Side-chain swaps in a nanobody modelled against a Campylobacter DUF3791 protein

The starting design is a 118-residue nanobody that sits against helices of a DUF3791 domain-containing protein from Campylobacter sp. All structures and binding effects described here are computed, not measured. Numbering runs sequentially along each chain rather than following an antibody scheme.

Target: MPLLLKLNFDIISLSFKMRKTMDEKISFCIFCIENTARSLGISGTKMYDKLEKSGLIDDYIFAHYDTLHTQSKEYIINDIKNALEAKGVR

Starting nanobody: EVQLVESGGGLVQPGGSLRLSCAASDYTFDIAYMGWYRQAPGKGREFVAAILPSGLPLYADSVKGRFTISRDNSKNTVYLQMNSLRAEDTAVYYCAARLFGDYSKRYWGQGTQVTVSS

Predicted complex (target, then binder):
């Protein structure tokens, strides 16, 4: 029974951690969109459309949140611009 | 200036269902997301679900498989279908929105009570 109790505690702890992380991931995603949009002189909606069509919302910003959110704003903006260029998005 | 109007809360038995609605009104803004948070007595406000402009839904693990968020693209209205409700889902549910151009600010509805009790 100690193993099952330990597993239940780990599941509860992970669930709580994911709730906090999801809100933080959403906030970080908006931060990325707004700052890259500002750098390119386009609207946030247009920036979102570019990133969504290129797969960078889900497959990049959310998928690599743990690494990206610790980087500088300038690093993040440049990295997103480079990723868009690599996918042929102007 | 964005106003969020919630509806659909109420009292329901365990295992029951409710559907919440949130309409954004008086808007000319670029909505970055709309979503739902909840606050149970004695606890902090927690994320439940959100929907991004593309329709991508995001869920807290505690509600996955039981709750479904959706959006009416023509009305800036989001819905939260809550199935298989449990006592621990009892909370005040708040609609929230964030806008492009002012991402530092989150807009909140007034909240709707959901009570799951036998």
């Amino acid at each position: 029974m100690p193993l099952l109790l330990k597993l239940n505690f780990d599941i509860i702890s992970l669930s709580f951690k994911m709730r906090k992380t999801m809100d933080e991931k959403i906030s970080f995603c908006i931060f990325c969109i707004e700052n890259t949009a500002r750098s390119l002189g386009i609207s946030g909606t247009k920036m979102y459309d570019k990133l969504e069509k290129s797969g960078l919302i889900d497959d990049y910003i959310f998928a690599h949140y743990d690494t990206l959110h610790t980087q500088s704003k300038e690093y993040i903006i440049n990295d997103i611009k480079n990723a868009l260029e690599a996918k042929g998005v102007r | 200036e964005v106003q969020l109007v919630e509806s659909g809360g109420g009292l329901v038995q365990p295992g029951g269902s409710l559907r919440l609605s949130c309409a954004a009104s008086d808007y000319t803004f670029d909505i970055a997301y709309m979503g739902w948070y909840r606050q149970a007595p004695g606890k902090g406000r927690e994320f439940v679900a959100a929907i991004l402009p593309s329709g991508l839904p995001l869920y807290a693990d505690s509600v996955k498989g039981r709750f479904t968020i959706s959006r009416d693209n023509s009305k800036n209205t989001v819905y939260l279908q809550m199935n298989s409700l449990r006592a621990e889902d009892t909370a005040v549910y708040y609609c929230a929105a964030r806008l492009f151009g002012d991402y530092s600010k989150r807009y909140w509805g007034q909240g709707t009570q959901v009570t799951v009790s036998s």

The nanobody's Ala32, Tyr33, Phe47 and Leu58 cover a hydrophobic patch formed by target Met22, Ile26, Ile30 and Phe62. Its CDR2 loop rests on target Tyr48, while CDR3 lies across target Ile30 to Glu34. Binder Tyr37 and Arg106 engage target Asp23, and binder Arg98 hydrogen-bonds to target Ser27. Each design is built on and compared with the incumbent, the best so far.

With Phe29Ser, Asp30Ser and Ala32Ile in CDR1, the modelled interface deteriorates. Phe29 has no lasting target contact, but Asp30 hydrogen-bonds to target Thr45 and Ala32 touches target Ile30. The variant cannot be placed reliably, so its contacts are unknown.

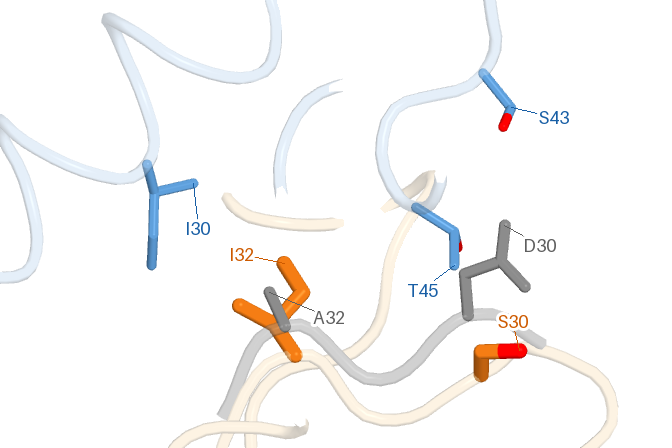
Asp30Ser and Ala32Ile near target Ile30 and Thr45, with old side chains gray, new ones orange and target residues blue. Here and below, any dashes link polar atoms that lie close in one sampled model; a bond that most other predictions lack is treated as absent in the text.

The CDR3 pair Phe100Leu and Arg106Met is predicted to bind more weakly. Phe100 lies against target Ile33, Glu34, Gly44 and Thr45, a surface leucine may fill less well, and methionine cannot keep the salt bridge to target Asp23. No dependable pose emerges.

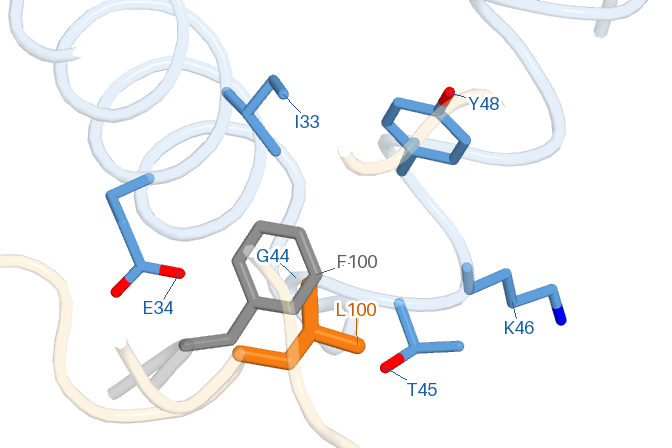
Phe100Leu near target Ile33, Glu34 and Thr45, with the variant overlaid on the earlier pose.

Combining Ser54Arg, Phe100Leu and Tyr103Phe also gives weaker predicted binding, with uncertain placement. Arginine replaces a small CDR2 residue hydrogen-bonded to target Tyr48, and the ring lying on target Ile30, Phe31 and Glu34 loses its hydroxyl. These effects cannot be separated from the swap at 100.

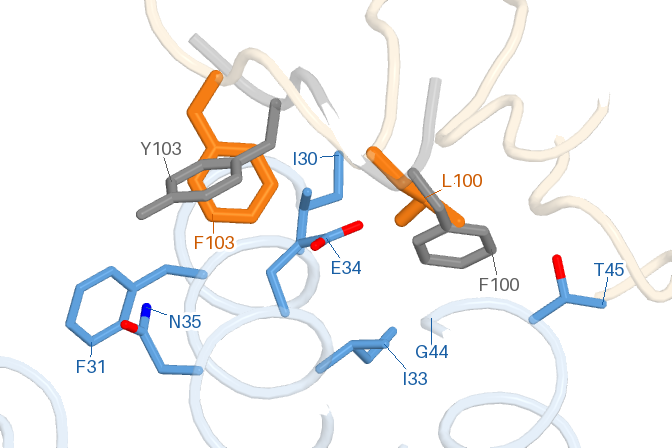
Phe100Leu and Tyr103Phe beside target Ile30, Phe31, Ile33 and Glu34.

Asp30Glu with Ser54Asp makes the modelled interface deteriorate. Ser54 touches target Glu52, so aspartate there may be repelled, though the pose is too doubtful to confirm this.

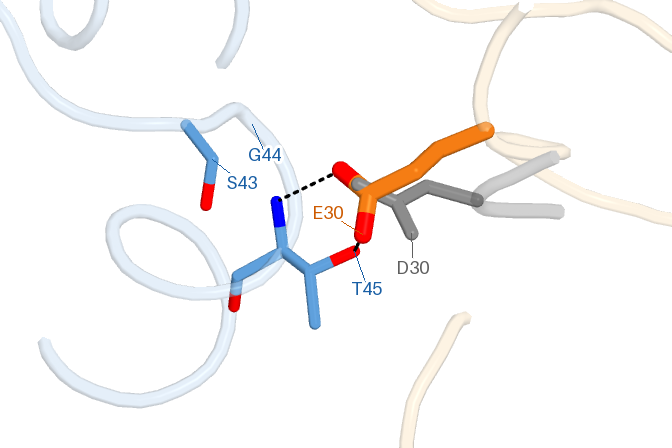
Asp30Glu beside target Ser43, Gly44 and Thr45.

The design carrying Phe100Tyr and Gly101Lys is predicted to bind more weakly and has no clear pose. Lysine might complement target Glu34, but it replaces a flexible glycine whose backbone already bonds to that residue, while tyrosine adds a hydroxyl to a packed ring.

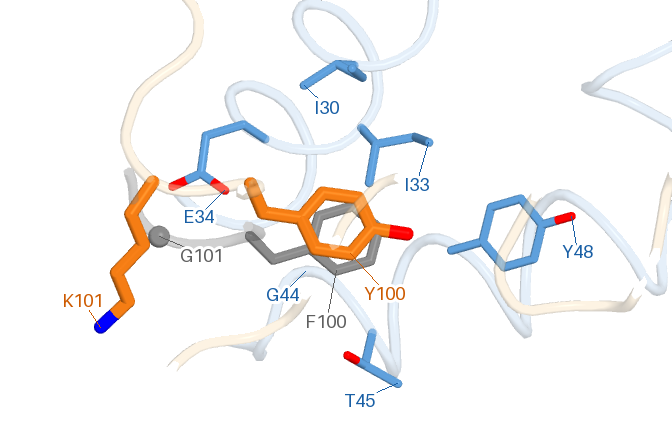
Phe100Tyr and Gly101Lys near target Ile33, Glu34 and Tyr48.

When Phe100Tyr accompanies Asp102Phe and Tyr103Asn, the modelled interface again deteriorates. Asp102 only grazes target Glu34, so the changes to the closely packed rings on either side are plausible causes, but the variant's position is unresolved.

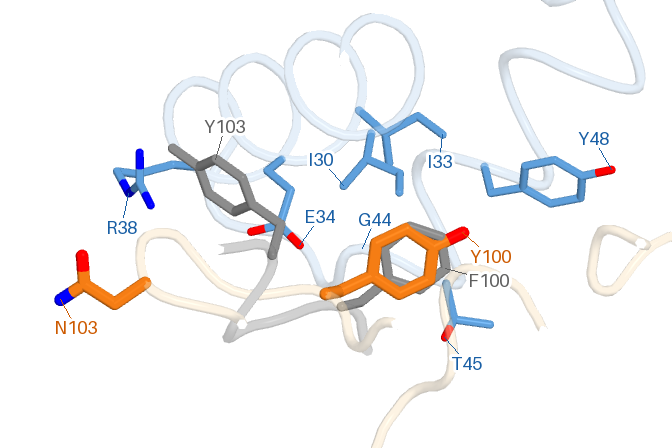
Phe100Tyr and Tyr103Asn near target Ile30, Ile33 and Glu34.

Leu58Met, Tyr103Trp and Arg106Tyr together weaken predicted binding. They alter the leucine seated on target Met22, Ile26 and Phe62, enlarge the ring at 103 and remove the charge paired with target Asp23. No trustworthy pose shows which matters most.

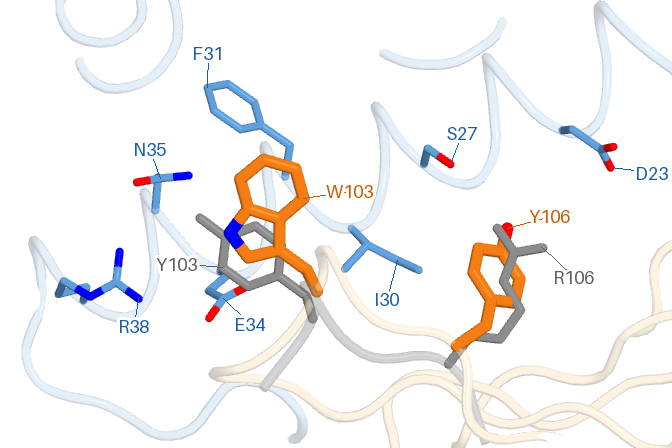
Tyr103Trp and Arg106Tyr near target Asp23, Ser27, Phe31 and Glu34.

For Ser54Trp with Gly101Phe, the prediction is weaker binding. Large rings replace small residues that hydrogen-bond to target Tyr48 and Glu34, respectively. Crowding is possible, although the variant never settles convincingly. The starting design remains the incumbent.

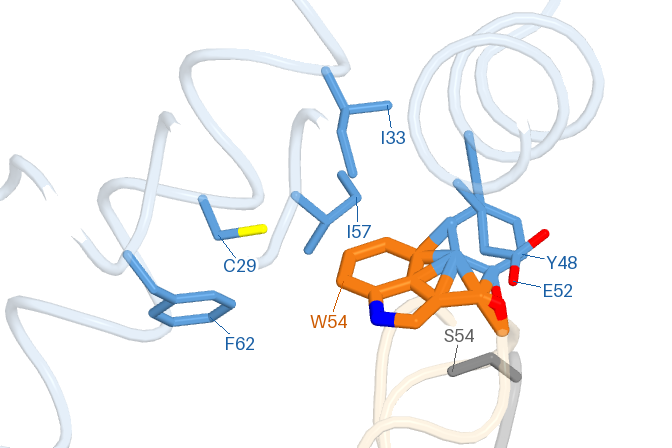
Ser54Trp near target Tyr48, Glu52 and Phe62.

With Asp30Glu, Tyr33Val and Leu56Arg, the modelled interface improves, and this design becomes the incumbent. In CDR2, Leu56 has no persistent contact, whereas Arg56 forms salt bridges with target Glu52 and Asp58. Glu30 keeps the bond to target Thr45, and Val33 retains target Ile26 but gives up Ile30. Binder Ser54 and Arg98 also lose packing on target Glu52 and Ile30, respectively. The new charge pairing is the likeliest gain, though it is not tested alone.

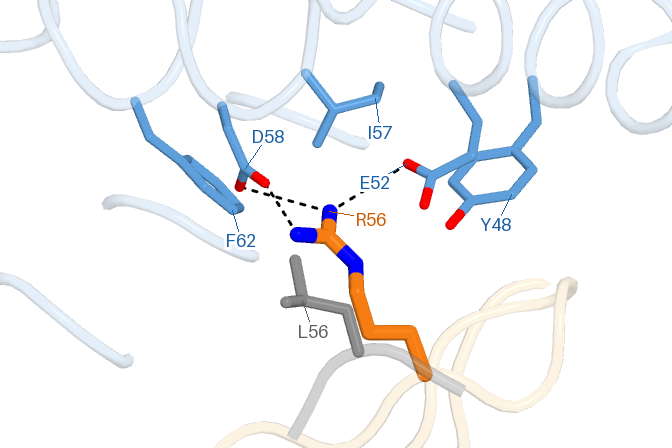
Leu56Arg beside target Glu52 and Asp58.

Reverting position 30 with Glu30Asp while adding Pro53Ile is predicted to weaken binding, and leaves the pose uncertain. Both acids can bond to target Thr45, so suspicion falls on losing the proline, which rests on target Tyr48 and may stiffen CDR2.

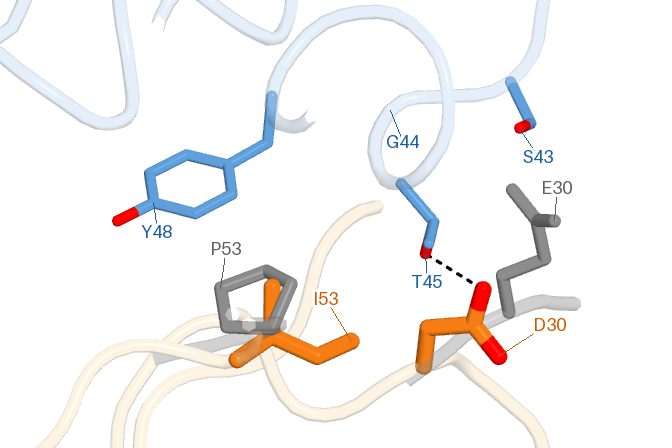
Glu30Asp and Pro53Ile near target Thr45 and Tyr48.

Under Pro53Ser, Arg56Leu and Tyr103Asp, the modelled interface deteriorates sharply. No credible pose remains, but the swaps remove the proline, forfeit the salt bridges at 56 and presumably bring a negative charge toward target Glu34.

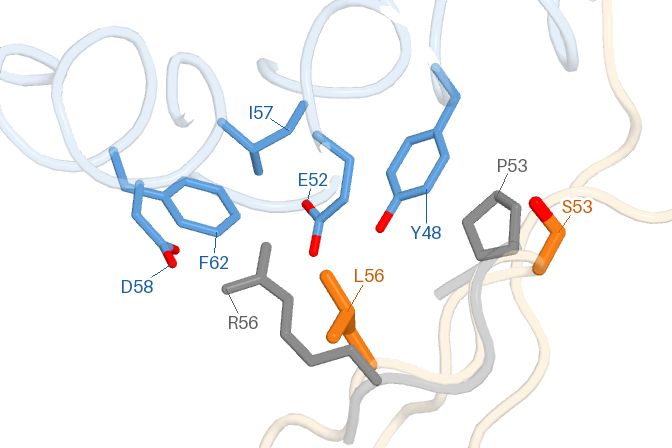
Arg56Leu and Pro53Ser near target Tyr48, Glu52 and Asp58, with the variant superposed on the earlier pose.

The design with Val33Phe and Arg56Tyr is predicted to bind more weakly. Phe33 reaches target Ile26, Cys29, Ile30 and Phe62, and binder Ser54 and Arg98 regain their lost packing. Tyr56 touches and hydrogen-bonds to target Asp58, but the salt bridges disappear. Extra packing apparently fails to make up for the lost charge.

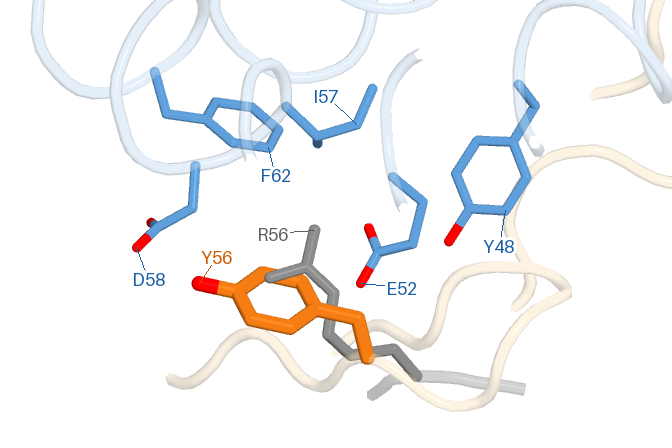
Arg56Tyr beside target Glu52 and Asp58.

Arg56Phe, Arg98Lys and Tyr103Arg give much weaker predicted binding and no reliable placement. Phenylalanine cannot pair with target Glu52 and Asp58, and lysine may not reproduce the bond to target Ser27. Any attraction between the new Arg103 and target Glu34 is insufficient.

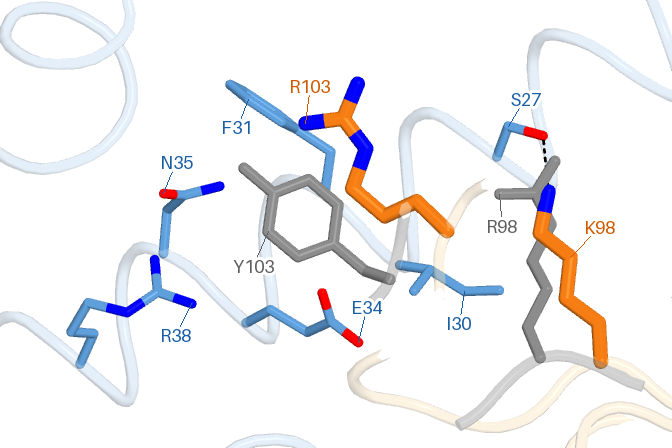
Tyr103Arg and Arg98Lys near target Ser27, Ile30 and Glu34.

The modelled interface deteriorates markedly with Arg56Asn, Phe100Asp and Arg106Ser. The pose is undetermined, but this design removes both salt-bridging arginines and substitutes an acid for the ring against target Ile33, all plausibly costly beside an acidic, partly hydrophobic surface.

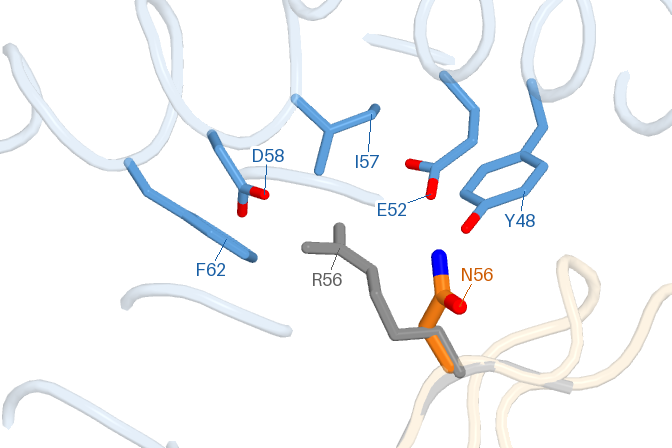
Arg56Asn near target Glu52 and Asp58, with the variant laid onto the earlier pose.

Gly55Thr with Tyr103Ser is predicted to bind more tightly, and both swaps are carried forward. Position 55 makes no steady contact before or after. Ser103 exchanges the ring's packing for backbone and side-chain hydrogen bonds to target Glu34. The backbone of binder Asp102 also bonds to that glutamate, and binder Glu30 gains bonds to the backbone of target Gly44 and Thr45, while binder Ser54 loses its bond to target Tyr48. A small hydroxyl side chain may let CDR3 approach more closely, although Thr55 could contribute through loop shape.

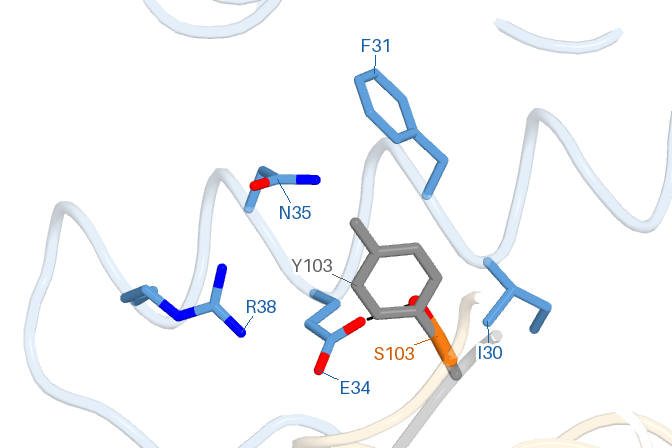
Tyr103Ser beside target Ile30, Phe31 and Glu34.

After Glu30Ser and Gly101Asn, the modelled interface improves, giving a new incumbent. Ser30 loses the bonds to target Gly44 and Thr45, and Asn101 merely brushes target Glu34 and Arg38 where glycine bonded to Glu34. Binder Ala32 and Val33 are off target Ile30, and the Asp102 backbone bond goes. In return, binder Ile31 meets target Thr45, binder Phe47 reaches target Asp23, and binder Ser54 bonds through its backbone to target Tyr48. The swapped residues' own contacts do not explain the gain, which may reflect a shifted fit.

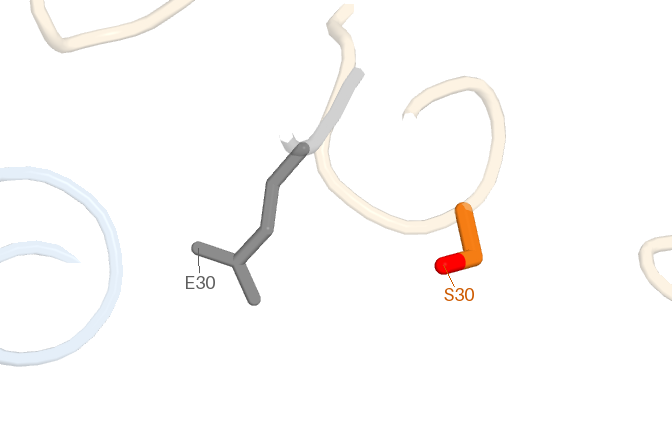
Glu30Ser with the old binder laid onto the new pose and no target residue near enough to draw.

This design is the best overall and is predicted to bind far more tightly than the start, with moderate confidence in its interface. It carries Asp30Ser, Tyr33Val, Gly55Thr, Leu56Arg, Gly101Asn and Tyr103Ser.

Final nanobody: EVQLVESGGGLVQPGGSLRLSCAASDYTFSIAVMGWYRQAPGKGREFVAAILPSTRPLYADSVKGRFTISRDNSKNTVYLQMNSLRAEDTAVYYCAARLFNDSSKRYWGQGTQVTVSS

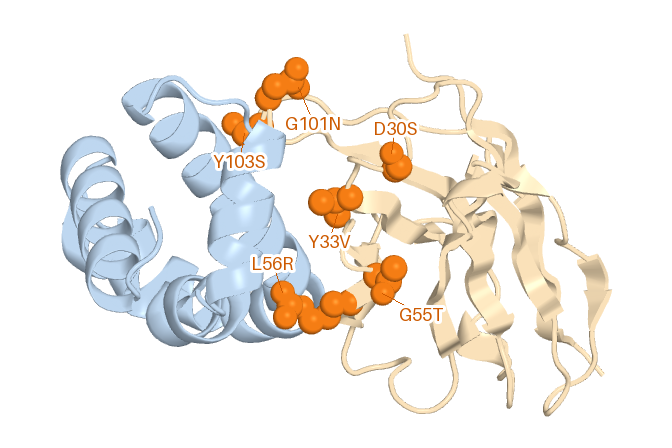
The final complex, with the target pale blue, the binder pale orange and side chains differing from the start as orange spheres.

The predictions favor a binder with hydrophobic contacts flanked by positive charges. Binder Phe47 and Leu58 cover target Met22 and Ile26, Phe100 lies on target Ile30, Ile33 and Tyr48, and Pro53 and a small Ser54 also meet that tyrosine. Arginine at binder position 56 suits target Glu52 and Asp58, while binder Arg106, Tyr37 and Arg98 serve target Asp23 and Ser27. Serine at binder position 103 suits target Glu34, although binder Asp102 remains close to that like charge.

Because no swap is tested alone, the cautions are inferences. The predictions argue against removing the arginines, replacing Phe100 or Pro53, putting bulk at binder position 54, or adding acids beside target Glu34 and Glu52.